The target is a putative inner membrane protein from bacteria.

Target sequence: MTTPCFRYQWDAAKALANRRKHGVSFDVAVGVFRDPLALTIADPAHSETEERWITLGVVPETGLLVVVHTWAEWSENEIDVRMISARRASRREQRDYEGGDL

Starting antibody Fv, with the heavy and light chains each numbered sequentially: VH: QVQLVQSGAEVKKPGASVKVSCKASGYTPILSTTHWVRQAPGQGLEWMGRIKVYYNYPKYAPRLQDRVTMTRDTSTSTVYMELSSLRSEDTAVYYCARSDLYGKEYWGQGTTVTVSS VL: DVVMTQSPLSLPVTLGQPASISCKSSQSLLLLGRVNFLNWFQQRPGQSPRRLIYEASKRASGVPDRFSGSGSGTDFTLKISRVEAEDVGVYYCMQDRGRPLTFGQGTRLEIK

The predicted pose of the binder on its target:
């Protein structure tokens, strides 16, 4: 059984700006990728130069986060992720995550 | 090119169990989900459940939850569906299907399970 | 459960003419205010189902551009701009917004 190797990257200035604006560090936000209940959808506004994704997932002791990121699988177990933004989820997004609102 | 190859047809008696395999040839994305869908003769499609393969996290349709189990073997790229306490109403073609983030979806060829006394 | 209702259930069409299939869900399929979790499948006679459309309007890989999907929330439509002989089969809508995932009843498309 092969354990995935995640490689997280981000622009340091954008990470600092995100922390100031939203109070969320990218170091903590990568925890959404360990949530087996996470929801990932395509970012509708993605540019022609790259595909972006939105992941809604829980990070222990931090809560439900909304993360905008890239996602590239280069081999069977190597994943490159670039963090673009991260924030706490709204009440509507919490309902979406729970799935049980249906 | 990904292909999903399912195990062969089964004939079972009421009360027995069946375990159908679904083997992927090729790369399985980390965020892929494998679904099981069945189709009784002349009927529409019924979702049975899915497993998030990387997380090994199954969820089942409530009506089947007491009788269905989905498991995986990552070393062989195989997902299994087991349905117990079979009834004649379980006679159907059973499909596995895999989806990923990029909108790609692959279906197995189907496995006919016949339950008769 | 989210109920998916298709109409019509039987759709005879003249070759080369357009076809349109409606699908209505009992609950909104819009997630995060951005993406509708509505899919369209085609099942040709004797074959496994094949996804045509995902996220209400995105064509799956390899699907001809004569197929298009539209709609949002609870009302969705699949259109075929010019029906070809190979389009004969049953068409299903399916929601993957909530569990259990549910399909419409199916629409049988036939060439007149």

Every structure and binding effect described here is a computational prediction, not a measurement.

## Candidate 1: heavy Y57N

Heavy Tyr57 in CDR-H2 rests against Pro36 and Leu37 in a target loop. With Y57N, the antibody is predicted to bind worse, so the starting sequence remains the working design. The complex cannot be modelled reliably, but a small polar amide probably covers these nonpolar residues less well than a ring.

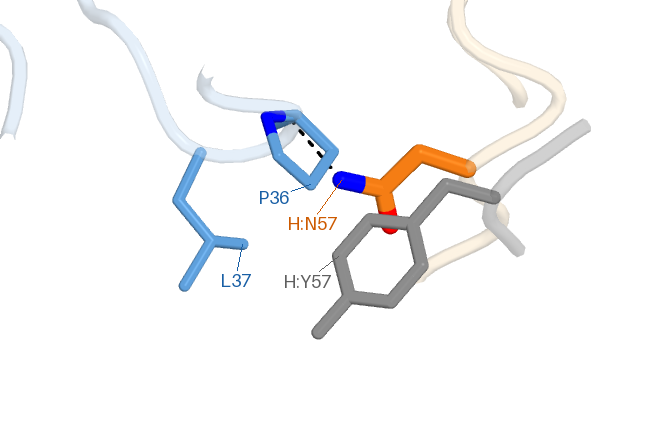
Heavy Y57N, with the old side chain in gray, the new one in orange, and target Pro36 and Leu37 in blue. Each close-up shows one of several predicted models, with close polar atoms joined by dashes; a bond that most other predictions lack is treated as absent in the text.

## Candidate 2: light F37Y

F37Y adds a hydroxyl to light Phe37, a CDR-L1 residue lying against target Ile41. The result is a large predicted loss. There is no trustworthy structure to inspect, though burying a hydroxyl without a hydrogen-bond partner is one possible cost.

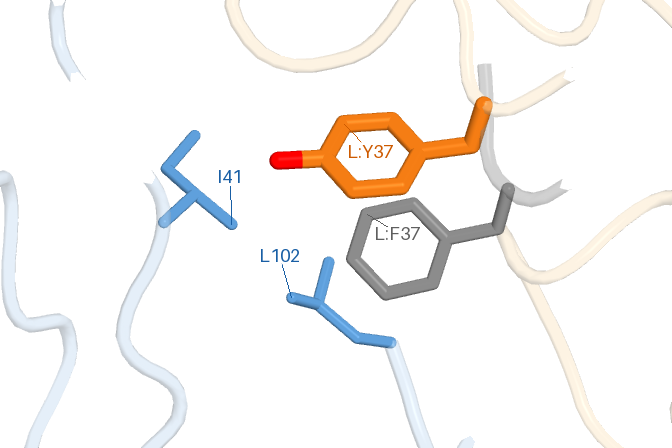
Light F37Y with target Ile41 and Leu102.

## Candidate 3: light L101H

L101H replaces light Leu101 in CDR-L3, which has no consistent contact with the target. This candidate is a far better predicted binder and becomes the working design. The histidine only grazes target Asp101. A polar ring may suit that acidic neighbour better than leucine does, but so slight a contact does not explain the size of the effect.

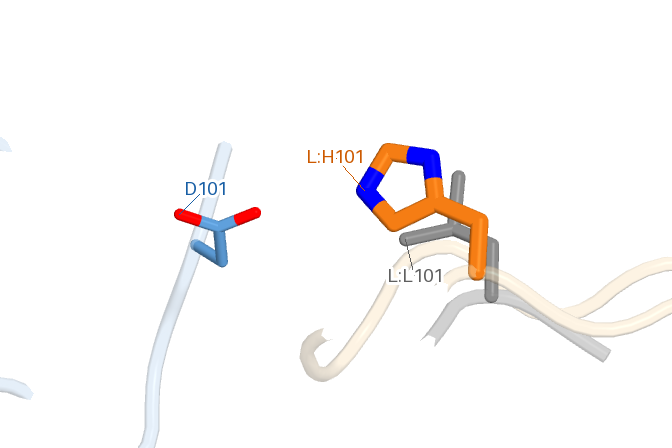
Light L101H beside target Asp101.

## Candidate 4: heavy L101V

Heavy Leu101 in CDR-H3 sits on the target strand residues Thr40 and Trp53, and L101V shortens it by one carbon. Predicted affinity decreases. Valine keeps Trp53 but loses Thr40, suggesting that it is too short to span both. Bonds gained elsewhere, including a salt bridge from light Arg34 to target Asp43, do not compensate.

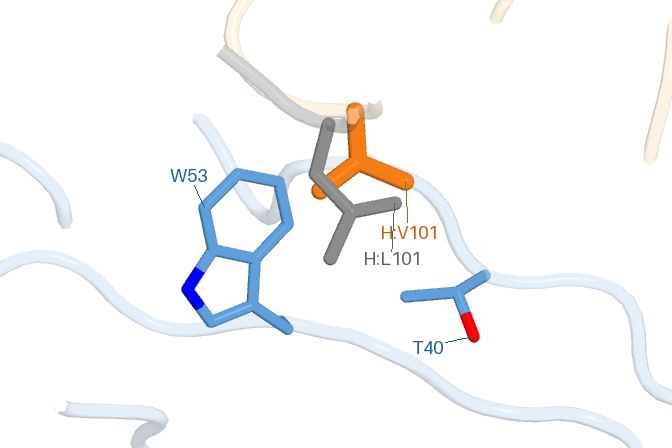
Heavy L101V with target Thr40 and Trp53.

## Candidate 5: light F37W

In the working design, light Phe37 touches target Leu102 as well as Ile41, and F37W enlarges its ring system. Predicted binding is essentially unchanged, and phenylalanine stays. Tryptophan merely brushes Ile41, while new contacts appear elsewhere, including hydrogen bonds from light Arg97 and Arg99 to the backbone of the target's C-terminal tail. These may offset the poorer local fit.

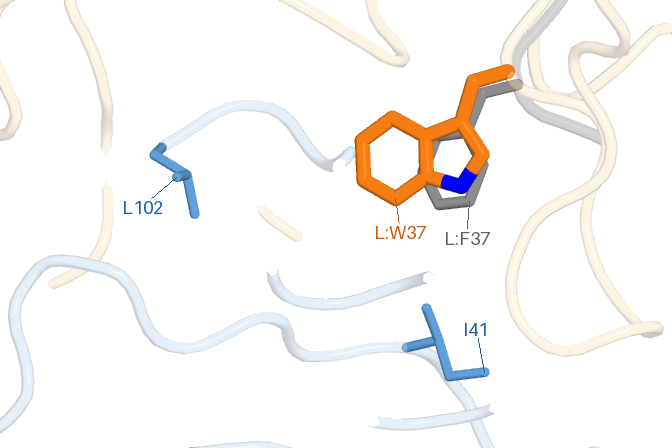
Light F37W with target Ile41 and Leu102.

## Candidate 6: heavy Y54T and light R99P

Heavy Y54T removes a CDR-H2 ring that covers target Pro4 and Phe6, while light R99P replaces a CDR-L3 arginine salt-bridged to target Asp101. The predicted effect is strongly negative. Threonine reaches only Pro4, and proline touches Asp101 without pairing with its charge. Lost aromatic packing, lost charge or proline's backbone restriction could each contribute, and the two mutations cannot be separated here.

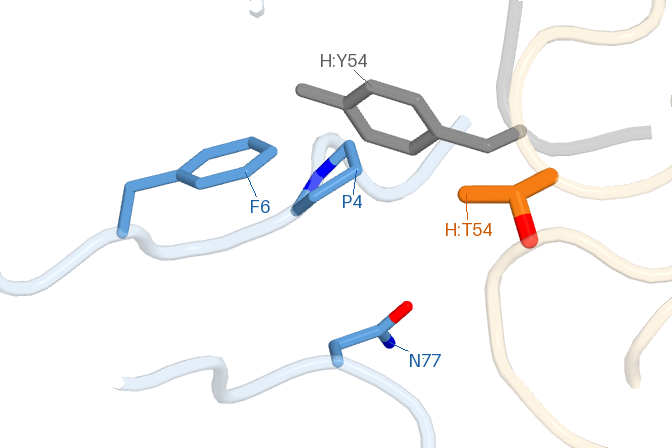
Heavy Y54T with target Pro4, Phe6 and Asn77.

## Candidate 7: light V35M

V35M lengthens light Val35, another CDR-L1 residue in contact with target Ile41. The candidate is predicted to bind much worse. Methionine retains Ile41 and adds target Ala42, so the contacts do not explain the result. A compact, branched side chain may support this loop's shape better than a long, flexible one.

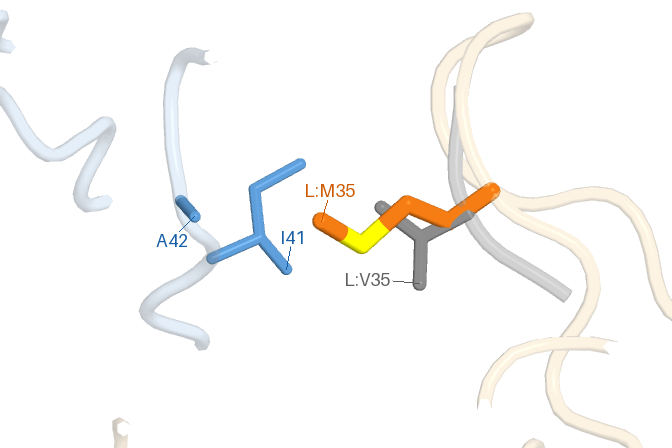
Light V35M with target Ile41 and Ala42.

## Candidate 8: light R99K

Light Arg99 lies against target Asp101 and forms a salt bridge with it, and R99K preserves the positive charge. The outcome is a predicted loss. Lysine still touches Asp101 but makes no salt bridge. A long, charged side chain may be worth accommodating here only if it pairs with the aspartate.

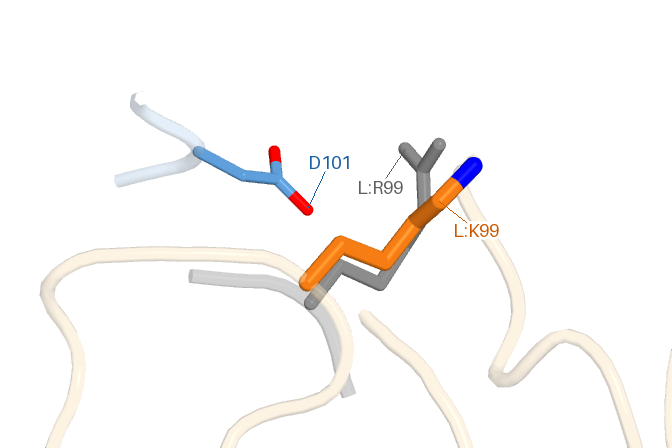
Light R99K beside target Asp101.

## Candidate 9: heavy L101T

L101T puts a small polar residue where heavy Leu101 meets target Thr40 and Trp53. Predicted affinity decreases sharply. The binding geometry is too uncertain to assign contacts. Threonine is as short as valine and also brings a hydroxyl, so it plausibly sacrifices both reach and hydrophobic character.

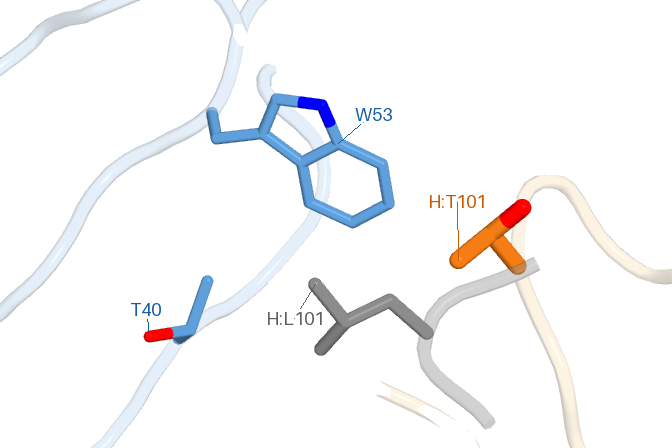
Heavy L101T with target Thr40 and Trp53.

## Candidate 10: light R97Y

Light Arg97 in CDR-L3 forms a salt bridge with Asp96 on a target helix. R97Y gives a poorer predicted binder. Tyrosine hydrogen-bonds to that aspartate, and its backbone bonds to the backbone of target Asp101. These neutral interactions apparently fall short of the charge pair.

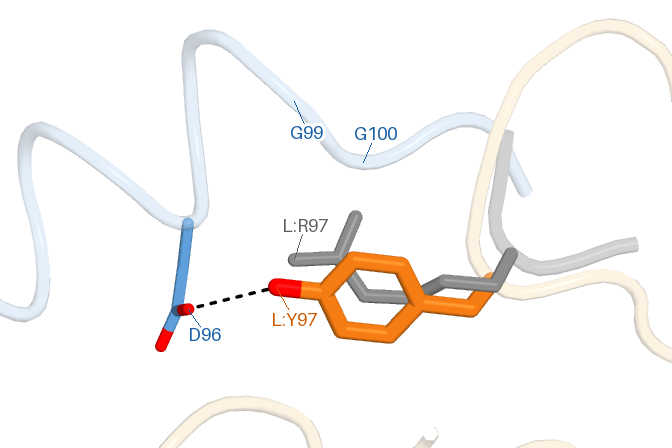
Light R97Y with target Asp96, Gly99 and Gly100.

## Candidate 11: heavy Y27A

Heavy Tyr27 in CDR-H1 hydrogen-bonds to target Glu73 and leans on Glu76, and Y27A trims it to a methyl group. Predicted affinity holds about level, and the working design keeps tyrosine. Alanine makes no lasting target contact, which suggests that the tyrosine's interactions add little net benefit, perhaps because water serves the glutamates equally well.

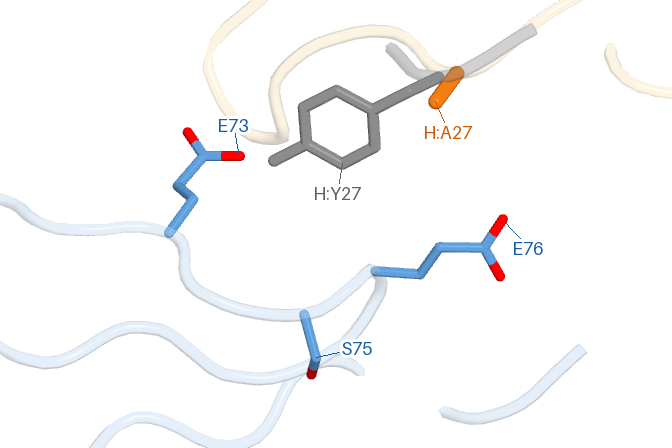
Heavy Y27A with target Glu73, Ser75 and Glu76.

## Candidate 12: heavy R50K

R50K exchanges heavy Arg50, a CDR-H2 salt-bridge partner of target Asp101, for lysine. The predicted effect is negative. Lysine instead contacts target Leu102 and hydrogen-bonds to its backbone, while light Leu31 loses contact with target Leu39. Arginine's longer reach and broad charged group probably suit the aspartate better.

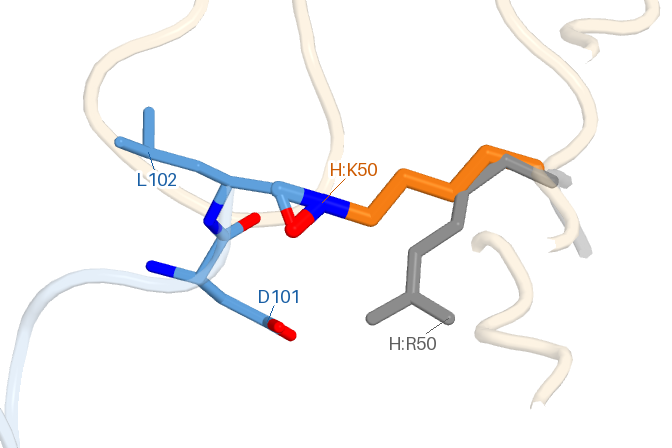
Heavy R50K with target Asp101 and Leu102.

## Candidate 13: light D96G

Light Asp96 in CDR-L3 makes only glancing contact with target Leu102, and D96G removes its side chain. This brings a predicted gain, and the mutation joins the working design. Glycine itself just skims target Asp101 and Leu102. However, light Leu31 now meets Leu102, light Arg97 forms a backbone hydrogen bond with Asp101, and heavy Ile30 settles against target Glu73. Removing a negative charge likely lets the target's acidic tail fit more closely.

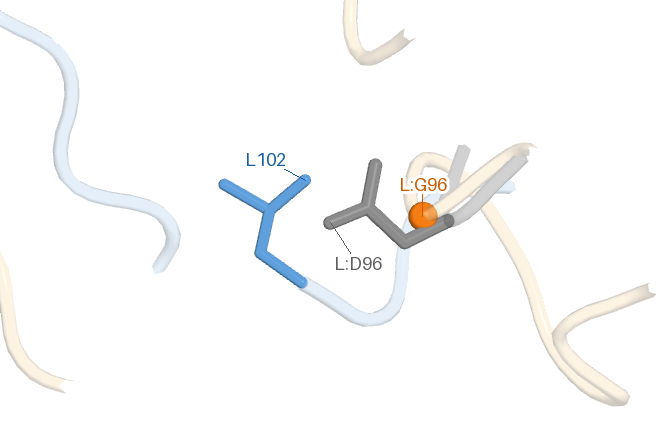
Light D96G beside target Leu102.

## Candidate 14: heavy K52W and light R34F

Heavy K52W replaces a CDR-H2 lysine that hydrogen-bonds to the backbone of target Pro36. Light R34F replaces a CDR-L1 arginine lying across target Ile41 and Ile54. Together they make a far poorer predicted binder. No dependable model of the complex emerges. Bulky rings may fit badly, or the lost positive charges may matter against this acidic surface, but neither mutation can be singled out.

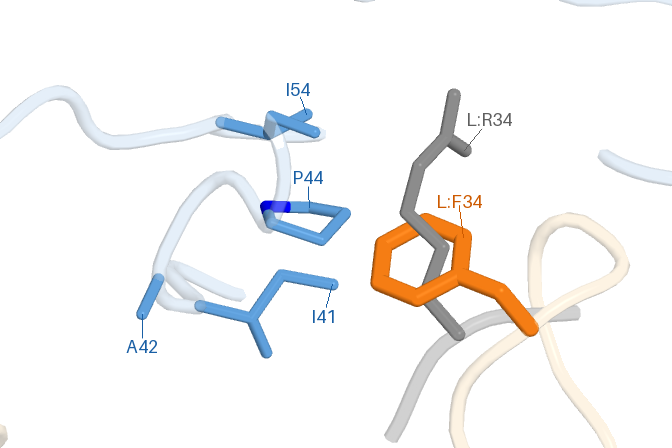
Light R34F with target Ile41, Ala42, Pro44 and Ile54.

## Candidate 15: light R97H

Light Arg97 now has both its salt bridge to target Asp96 and a backbone hydrogen bond to target Asp101. R97H causes a large predicted loss. Histidine keeps only the backbone bond, and heavy Tyr55 loses contact with target Arg34. As with tyrosine at this position, the likely problem is the absence of a long, positively charged side chain.

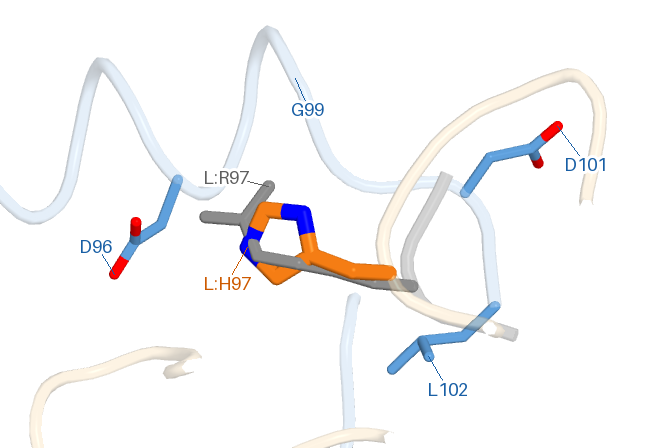
Light R97H with target Asp96, Gly99, Asp101 and Leu102.

## Candidate 16: light G96S

G96S adds a small, neutral side chain to light Gly96, which lightly touches target Asp101 and Leu102. The predicted effect is negligible, so glycine is retained. Serine makes the same faint contacts. This suggests that the benefit of D96G comes from removing aspartate rather than from glycine's flexibility.

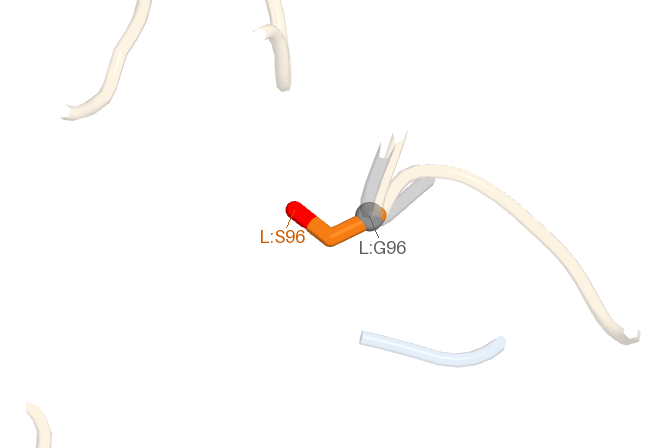
Light G96S, with no target residue near enough to be drawn.

## Candidate 17: heavy L101I and light R99A

Heavy L101I changes the branching of the leucine on target Thr40 and Trp53, and light R99A truncates an arginine paired with target Asp101. The candidate is predicted to bind better, and both mutations enter the working design. Isoleucine keeps both of leucine's contacts, while alanine touches Asp101 without a salt bridge. Heavy Lys52 shifts its hydrogen bond from the backbone of target Pro36 to that of Leu102, and heavy Tyr27 and Tyr102 gain contacts with target Glu73. A small resettling of the interface may be responsible, but neither mutation is tested alone.

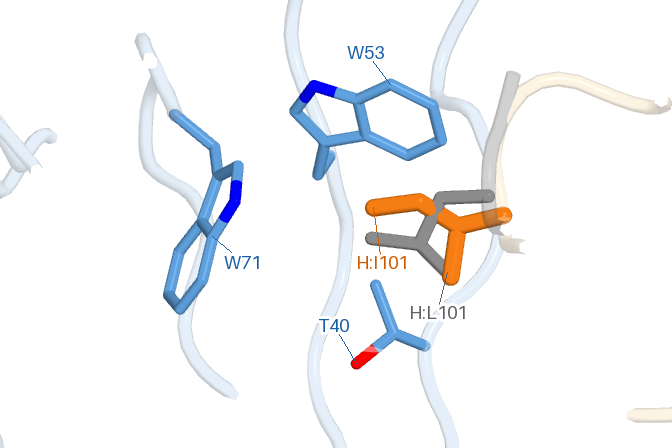
Heavy L101I with target Thr40, Trp53 and Trp71.

## Final design

Candidate 17 is the best overall and is predicted to bind far better than the start. It carries heavy L101I and light D96G, R99A and L101H.

Final sequence: VH: QVQLVQSGAEVKKPGASVKVSCKASGYTPILSTTHWVRQAPGQGLEWMGRIKVYYNYPKYAPRLQDRVTMTRDTSTSTVYMELSSLRSEDTAVYYCARSDIYGKEYWGQGTTVTVSS VL: DVVMTQSPLSLPVTLGQPASISCKSSQSLLLLGRVNFLNWFQQRPGQSPRRLIYEASKRASGVPDRFSGSGSGTDFTLKISRVEAEDVGVYYCMQGRGAPHTFGQGTRLEIK

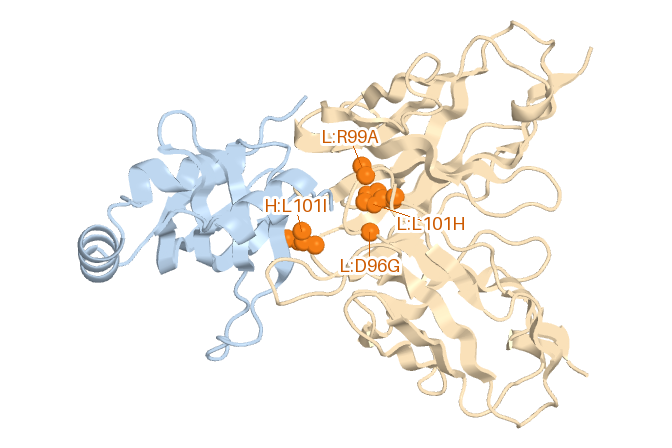
The final complex, with the target in pale blue, the binder in pale orange, and side chains that differ from the start as orange spheres.

## What this target wants

Around the target's acidic C-terminal region, the predictions favor arginine at light 97 for target Asp96 and at heavy 50 for target Asp101. They also favor histidine over leucine at light 101, and a small neutral residue, glycine or serine, at light 96. Light 99 can give up its salt bridge, at least as alanine alongside heavy Ile101.

On the target's strands, they favor leucine or isoleucine at heavy 101 to span Thr40 and Trp53. Target Ile41 is best served by compact valine at light 35 and phenylalanine or tryptophan at light 37. Heavy Tyr57 suits target Pro36 and Leu37, whereas heavy Tyr27 appears dispensable. Heavy Tyr54, heavy Lys52 and light Arg34 seem worth keeping, though that evidence comes only from paired mutations. Heavy Ile30, Leu31, Tyr55 and Tyr102 and light Leu31 and Leu32 also form much of the modelled interface but are untested.

The predictions disfavor aspartate at light 96, tyrosine or histidine at light 97, and lysine in place of arginine at heavy 50 or light 99. They also argue against short side chains at heavy 101, asparagine at heavy 57, methionine at light 35 and tyrosine at light 37.